Nanobody substitutions against a Bacteroidota mannose-6-phosphate isomerase

Target sequence: MSIHNKVIHKHLHEVNEFLAGDHTRLREVLHPANDNVELPYSLAHARLEPGAASLPHRLQKSDELYYFLEGRGALHVEEAVYPVQAGDAVLVPAGALQHLENTGQDQLTFLCIVSPPWSEAEEKVEQHRR

Starting nanobody sequence: QVQLVESGGGLVQAGGSLRLSCGASGTDIGFYGMGWYRQASGKQRELVASIFSAGNTFYADSVKGRFTISRDNAKNTVYLQMNSLKPEDTAVYYCKAYNVEEYDVNLYWGQGTQVTVSS

This is the structural model for those sequences.
């Protein structure tokens, strides 16, 4: 069975959204566990309200790629702070402490691509959101 | 020129309390996110607590329920109230301030204050 022998087509509005305790609203758009497919990555769509921030976390084995769709923010990686806005991409390497802050007056909307795919074990190590 | 000066460190018995202060000059911290970091001997510097300009706060798991970050914009000062101190809280504590502009970040560190918790 080929890992990519079928088209997987998703409409964002049909993917369940979860409100995390840090005010992040997440949708798991593509994930091997949810979509019964072997993928080398997972894709989430996320939103942060003005003044909200994600919980600090590390992914022990996975890189996390942020791609920003709308709004403005500050991405904290270890001691560094990166300004982010629509059209920006930031690759956070495995093991780095990270969290995202919405510094704008509008919703901050972004994609998270995690490779290898995000796993629950990393969530148990850093935080208990979802 | 922006300067951050930490104070309030010292030697304290386990179970005791300290309040750290970070006084800022050269800017209005009302427009800044603020944070406390600490570095124990032989370890990397780690996040302890953050307070955003909007007032939201975050804490490292190791200090939740024991430490409280707060800000007083009128005094241009950020505080870290540290209660129920443990020997593993021994470190140099640093104040950090940042301001995110459209394409830039202004980021400042204090010189640190030593906290030593004896058993």
């Amino acid at each position: 069975m080929s890992i990519h022998n079928k088209v997987i087509h998703k409409h964002l509005h049909e993917v369940n959204e979860f409100l995390a305790g840090d005010h992040t609203r997440l949708r798991e758009v593509l994930h091997p566990a949810n979509d019964n497919v072997e993928l080398p990555y997972s894709l989430a769509h996320a939103r942060l309200e003005p003044g909200a921030a994600s919980l600090p976390h590390r992914l022990q084995k996975s890189d996390e790629l942020y791609y920003f769709l709308e709004g403005r923010g500050a991405l904290h990686v270890e001691e560094a702070v990166y300004p982010v806005q629509a059209g920006d991409a930031v690759l956070v390497p495995a093991g780095a402490l990270q969290h995202l802050e919405n510094t704008g007056q509008d919703q901050l909307t972004f994609l998270c691509i995690v490779s290898p795919p995000w796993s629950e074990a990393e969530e148990k190590v850093e935080q208990h959101r979802r | 020129q922006v300067q951050l000066v930490e104070s309030g460190g010292g030697l304290v018995q386990a179970g005791g309390s300290l309040r750290l202060s970070c006084g800022a000059s050269g800017t209005d911290i009302g427009f800044y996110g603020m944070g406390w970091y600490r570095q124990a001997s032989g370890k990397q510097r780690e996040l302890v607590a953050s307070i955003f300009s909007a007032g939201n706060t975050f804490y490292a798991d190791s200090v939740k329920g024991r430490f409280t970050i707060s800000r007083d914009n009128a005094k241009n000062t950020v505080y870290l109230q540290m209660n129920s101190l443990k020997p593993e809280d021994t470190a140099v504590y640093y104040c950090k301030a940042y301001n995110v502009e459209e394409y830039d970040v202004n980021l400042y560190w204090g010189q640190g204050t030593q906290v030593t918790v004896s058993s």

The site combines strand residues of the target, including H76, V81, P83 and E101, with loops carrying G51, A53, L55, P56 and E79. The nanobody's CDR3 lies against the strands, CDR2 reaches the G51 to P56 stretch, and framework residues R45 and W109 meet target E79. Numbering is sequential along each chain, with no antibody scheme.

All structures and effects on binding come from computational prediction, and none is measured. Each mutant is made from the current lead, initially the starting nanobody, and compared with it.

1. Q: Quick check on F52I/Y98Q/V100Y: gain, loss or wash? A: A large predicted loss. In the lead, CDR2's F52 packs against target A53 and E101. In CDR3, V100 rests on target P83, while Y98 lies across target H76, V81 and E101 and hydrogen-bonds to E101. The mutant cannot be placed reliably. Removing those aromatic rings is a plausible cause, though no substitution is isolated.

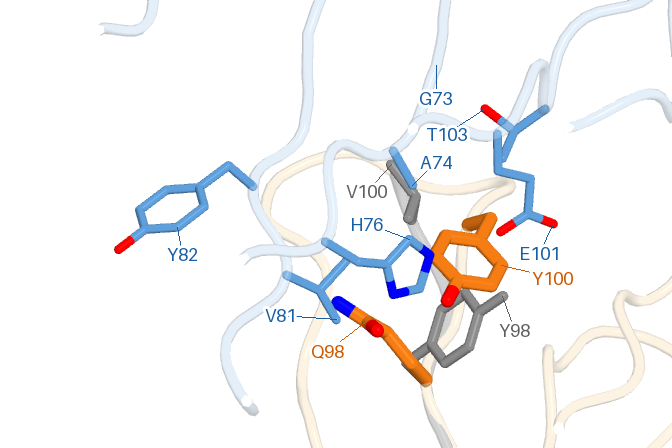
V100Y and Y98Q, laid onto the earlier pose near target A74, H76, V81 and E101, with old side chains gray, new ones orange and target residues blue. In every panel, a dashed line is a polar contact in that particular model; the text follows the consensus of the predictions, so the two can differ.

2. Q: How would you describe the impact of F52I/F58L/Y98G/D104W on binding? A: Strongly negative, the prediction says. The rings of F52 and Y98 go, as does that of CDR2's F58, which covers target L55 and P56. CDR3's D104 only grazes target P83. No dependable pose emerges, perhaps because smaller side chains cannot replace so much flat packing surface.

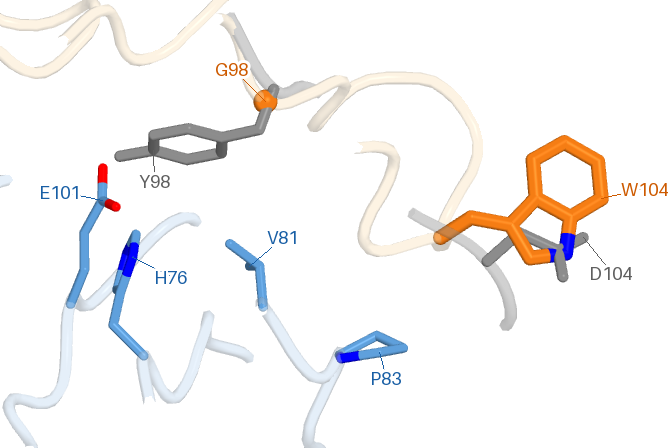
D104W and Y98G, laid onto the earlier pose beside target H76, V81, P83 and E101.

3. Q: Could you tell me whether N56S/F58W improves affinity? A: Yes, predicted affinity improves. In CDR2, serine gives up N56's hydrogen bond to the target G51 backbone, and W58 packs on target P56 without F58's contact to L55. Nearby, binder F52 gains target H99, and binder S53 forms backbone and side-chain hydrogen bonds with target E101. The loop may be settling more snugly. Both substitutions enter the lead.

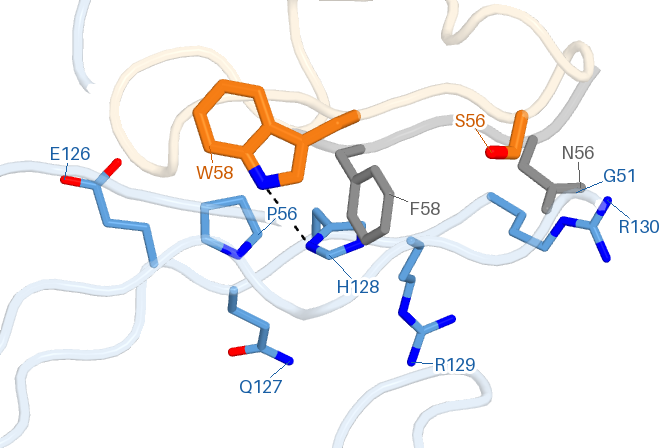
F58W and N56S with target G51, P56 and E126 through R130.

4. Q: Is W58F/V100I/V105T/L107Y worth making? A: Probably not; binding is predicted to fall sharply. W58 packs on target P56 in the lead. In CDR3, V100 now sits against target A74, V105 covers target V81 and P83, and L107 brushes target E79 and V81. The mutant's placement is uncertain. A polar threonine may suit the V81 and P83 patch poorly, but the other changes could matter as much.

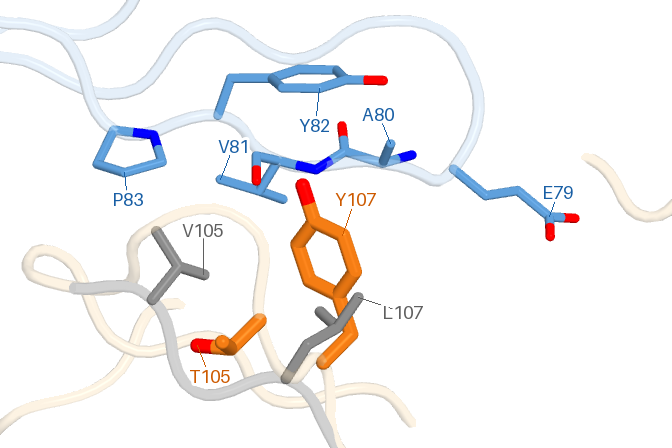
L107Y and V105T, laid onto the earlier pose along target E79 through P83.

5. Q: What would you expect from S53P/K96Q? A: Expect much weaker binding, with no convincing pose. Proline lacks both the backbone NH and the hydroxyl of S53, which bonds to target E101. Glutamine removes the charge of CDR3's K96, which hydrogen-bonds to the target E79 backbone. Either change could be responsible.

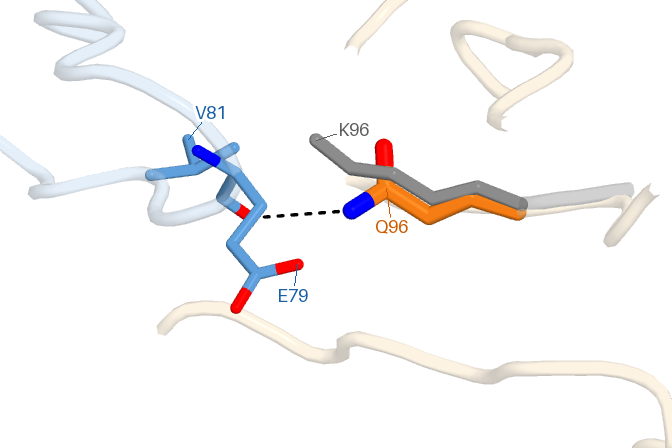
K96Q beside target E79 and V81.

6. Q: Is Y59R/Y98S likely to hurt the interaction or help it? A: It is predicted to hurt badly, and the model finds no trustworthy arrangement. CDR2's Y59 has only a glancing contact with target Q127, whereas Y98 engages target H76, V81 and E101. Serine keeps a hydroxyl but has neither tyrosine's reach nor its ring, making Y98S the likelier culprit.

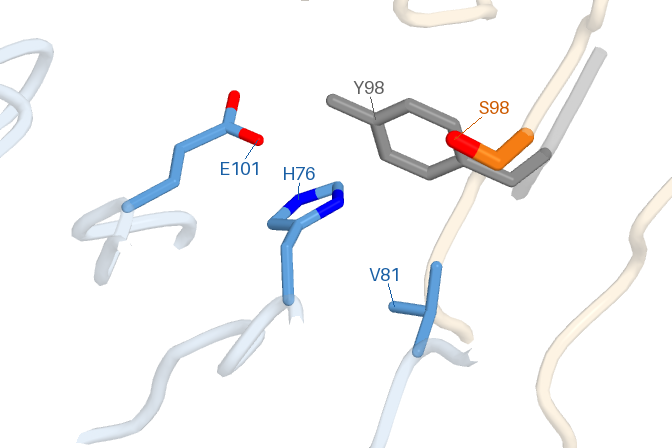
Y98S beside target H76, V81 and E101.

7. Q: Gain, loss or wash for S56A? A: A predicted wash. S56 only skims target G51, and alanine makes no lasting contact. The serine hydroxyl seems to contribute little, and the lead is unchanged.

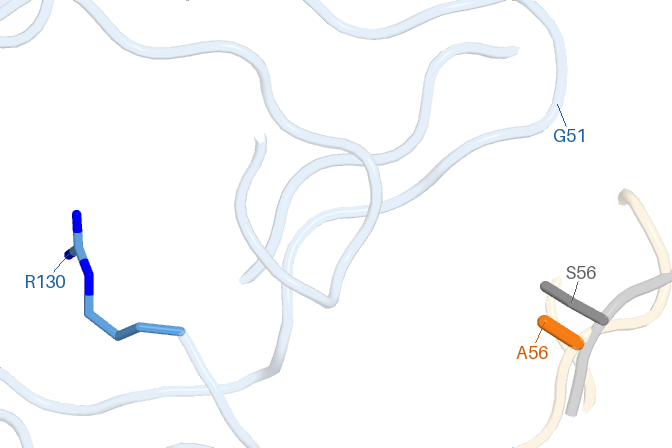
S56A near target G51 and R130.

8. Q: What impact does F52L have on binding? A: Negligible, by prediction. Leucine keeps F52's packing on target E101 but loses target A53 and H99, and binder S53's hydrogen bonds to E101 disappear. Binder V105 picks up target Y82, which may compensate. A ring is apparently not essential at 52, though the lead keeps F52.

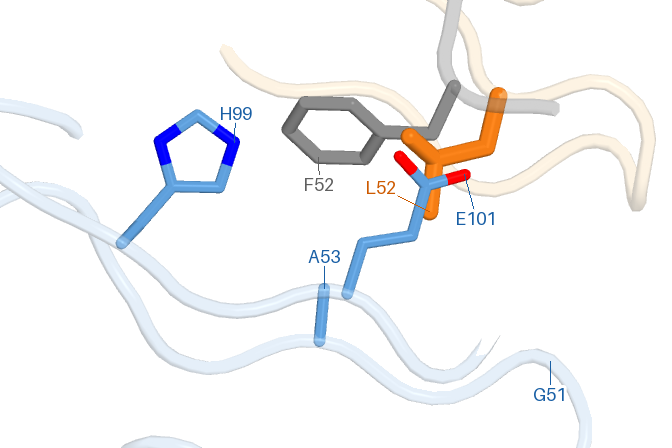
F52L among target G51, A53, H99 and E101.

9. Q: Does F52Y improve affinity for the target? A: Yes, the computed affinity rises. Tyrosine preserves the packing against target A53, H99 and E101 and adds a hydrogen bond to H99. The hydroxyl is the only chemical difference, so its pairing with the histidine is the likely source of the gain. Y52 joins the lead.

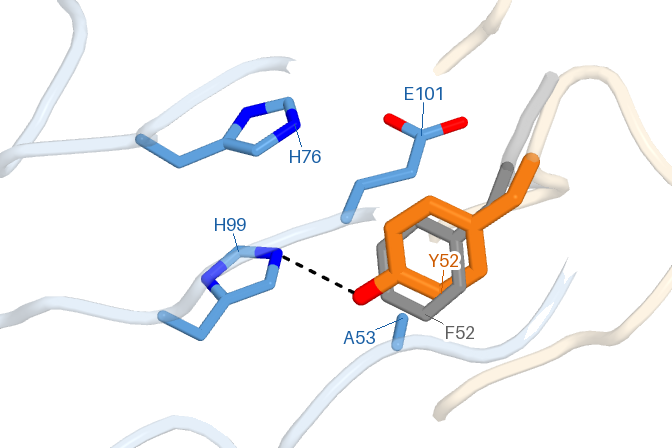
F52Y among target A53, H76, H99 and E101.

10. Q: Would Y52S/S56H/W58H/D104K be worth trying? A: Probably not; a steep drop in binding is predicted, with no settled pose. Serine is too short to reproduce Y52's packing and its bond to target H99. Histidine offers less surface than W58, which now lies on target P56 and E126. S56 and D104 make only faint contacts with target G51 and P83, respectively, so suspicion falls mainly on the aromatic positions.

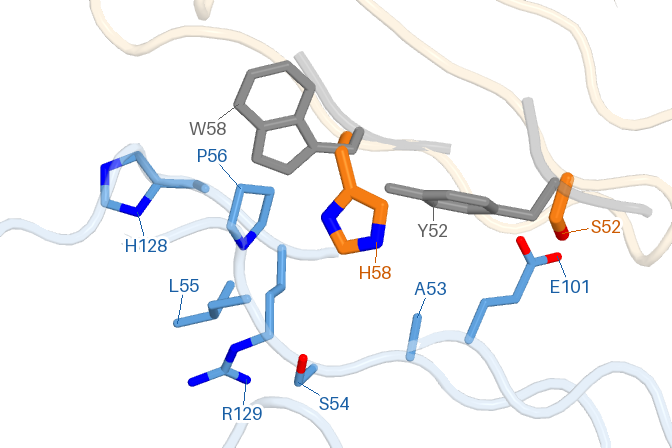
W58H and Y52S near target A53, P56, E101 and H128.

11. Q: What should happen if S53I/A54K/T57K/E102G is applied? A: Expect stronger binding. In CDR2, S53 has by now only a marginal contact with target E101, whereas I53 makes a backbone hydrogen bond to it and packs on target T103. K54 keeps alanine's contact with target G51 and also reaches T103. Position 57 stays clear of the target, and CDR3's G102 drops the glutamate's faint contacts with target R72 and Q85.

Elsewhere, binder S56 bonds to the target G51 backbone and Y98 to target H76, while framework Y37 leaves target E79. Added packing and a more positive charge may suit this glutamate-bearing site, but credit cannot be divided. All four substitutions carry forward.

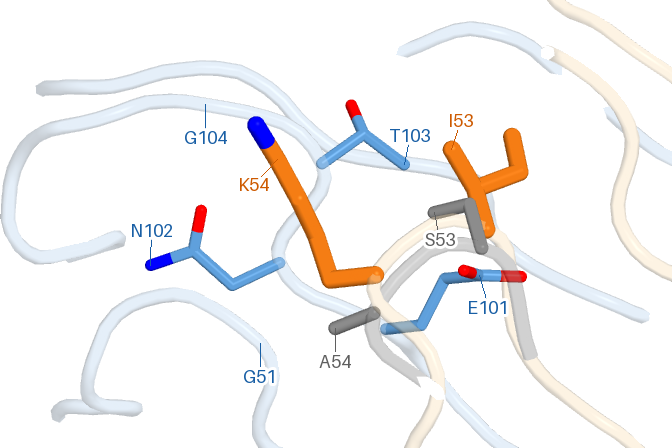
A54K and S53I beside target G51, E101 and T103.

12. Q: Would Y52G/Y103V/D104R hurt or help the interaction? A: It is expected to hurt severely, leaving no credible pose. Glycine removes Y52's side-chain contacts with target A53, H99 and E101. CDR3's Y103 packs on and hydrogen-bonds to target Q85, a bond valine's side chain cannot make. D104 is peripheral, so the lost tyrosines are the more probable cause.

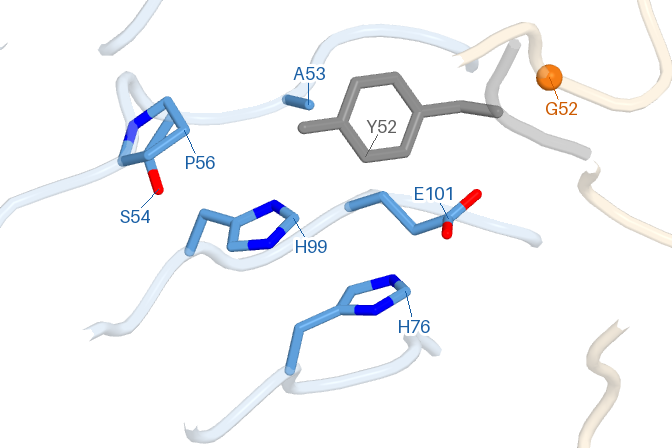
Y52G, laid onto the earlier pose near target A53, H99 and E101.

13. Q: Quick check on G30R/V105L: gain, loss or wash? A: A wash, as modelled. Position 30 in CDR1 has no persistent target contact either way, and L105 covers target V81 and P83 as valine does. Binder Y103 gains packing and a hydrogen bond with target D88, yet this brings no clear benefit. Neither substitution is kept.

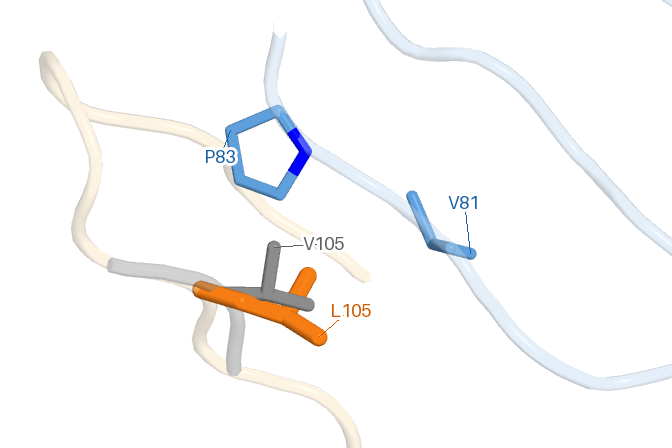
V105L against target V81 and P83.

14. Q: How would you describe the effect of M34F/N99K/V105L on binding? A: Positive, according to the prediction. L105 again packs on target V81 and P83, and Y103 again reaches target D88. Position 34 in CDR1 and position 99 in CDR3 make no stable target contact before or after. The contacts therefore do not explain why this mutant outperforms the previous one; loop shape or charge may play a part. All three substitutions pass into the lead.

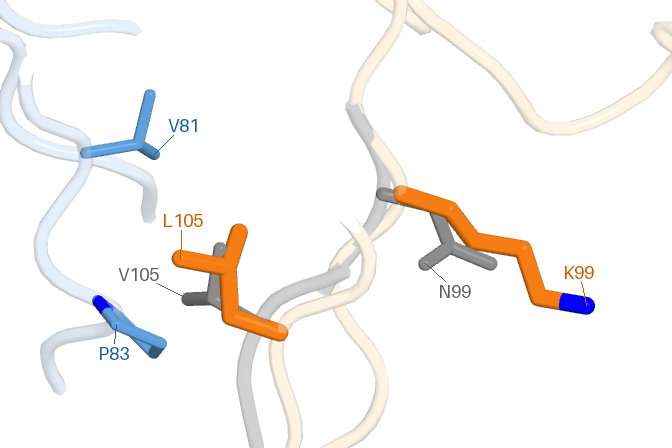
V105L and N99K, with target V81 and P83.

15. Q: Can you say whether S56E improves affinity? A: No, predicted affinity holds steady. Glutamate loses serine's hydrogen bond to the target G51 backbone and only brushes target H23 and G51. As with S56A, this suggests a tolerant position. The lead retains S56.

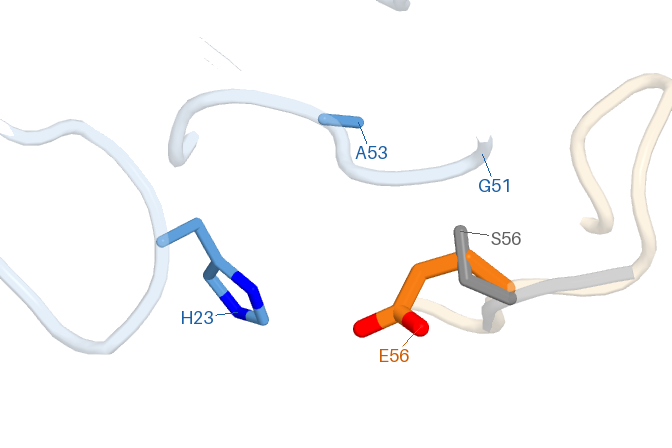
S56E near target H23, G51 and A53.

16. Q: Is K54L/L105F/L107F worth it? A: Probably not; the model predicts far weaker binding. L54 still packs on target G51 and T103, and F105 on target V81 and P83. However, F107 loses leucine's packing on V81 and merely grazes target E79, while binder Y103 lets go of target D88. The bulkier rings may displace CDR3, though the loss of K54's charge could also contribute.

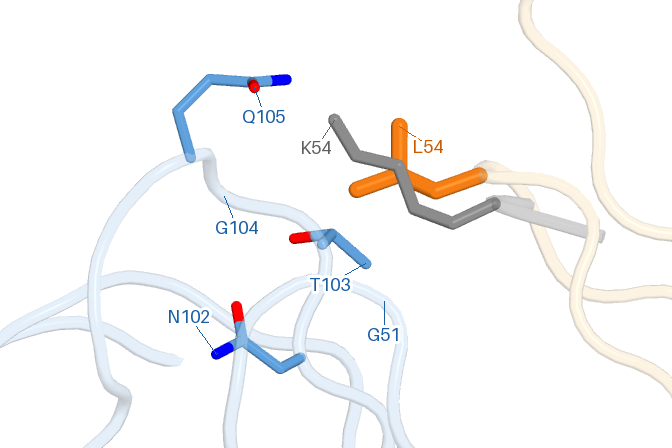
K54L beside target G51, T103 and Q105.

17. Q: What would you expect of Y98F? A: Expect far weaker binding. Phenylalanine retains the ring that lies across target H76, V81 and E101, but lacks the hydroxyl that bonds to E101, and the mutant can no longer be positioned with confidence. This lone change suggests that the hydrogen bond is an anchor. Together with Y98S, it points to a need for a hydroxyl held at the end of a ring.

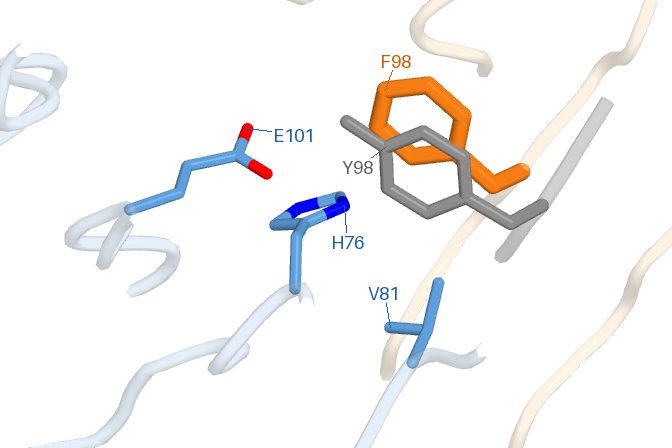
Y98F beside target H76, V81 and E101.

18. Q: Is Y103Q/L107T likely to hurt binding or help it? A: It hurts greatly in the prediction. Y103 packs on and hydrogen-bonds to target Q85 and D88, whereas glutamine keeps only the packing on Q85. T107 loses leucine's contact with target V81. Both the polar and the hydrophobic contacts of CDR3 thin out, and their shares in the loss cannot be separated.

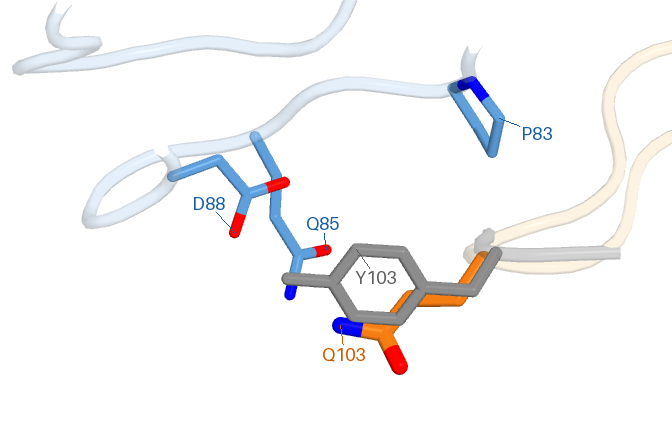
Y103Q near target P83, Q85 and D88.

The best design overall is mutant 14, predicted to bind far better than the starting nanobody, with a confidently modelled interface. It carries M34F/F52Y/S53I/A54K/N56S/T57K/F58W/N99K/E102G/V105L.

Final nanobody sequence: QVQLVESGGGLVQAGGSLRLSCGASGTDIGFYGFGWYRQASGKQRELVASIYIKGSKWYADSVKGRFTISRDNAKNTVYLQMNSLKPEDTAVYYCKAYKVEGYDLNLYWGQGTQVTVSS

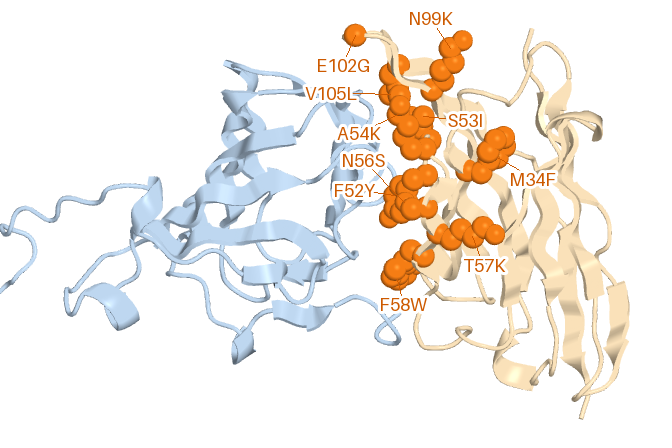
The whole final complex, with the target pale blue, the binder pale orange and side chains that differ from the start as orange spheres.

The predictions favor binder tyrosines that both pack and hydrogen-bond. The clearest evidence is for Y98, directed at target E101, and Y52, directed at target H99. Y103 does similar work on target Q85 and D88, although it is only ever changed alongside other residues.

Around these, the favored design places medium-sized aliphatic side chains, V100, L105 and L107, over target V81 and P83. In CDR2, W58 covers target P56 and E126, I53 offers a backbone hydrogen bond to target E101, and K54 packs on target G51 and T103. Binder R45, K96, Y37 and W109 surround target E79 with a salt bridge, a hydrogen bond to its backbone and aromatic packing. Binder position 56 tolerates serine, alanine or glutamate.

Above all, the predictions argue against removing Y98's hydroxyl. On the weaker evidence of combined substitutions, they also disfavor very small residues at binder position 52, proline at 53, loss of lysine at 96 or tyrosine at 103, and threonine or aromatic side chains at 105 and 107.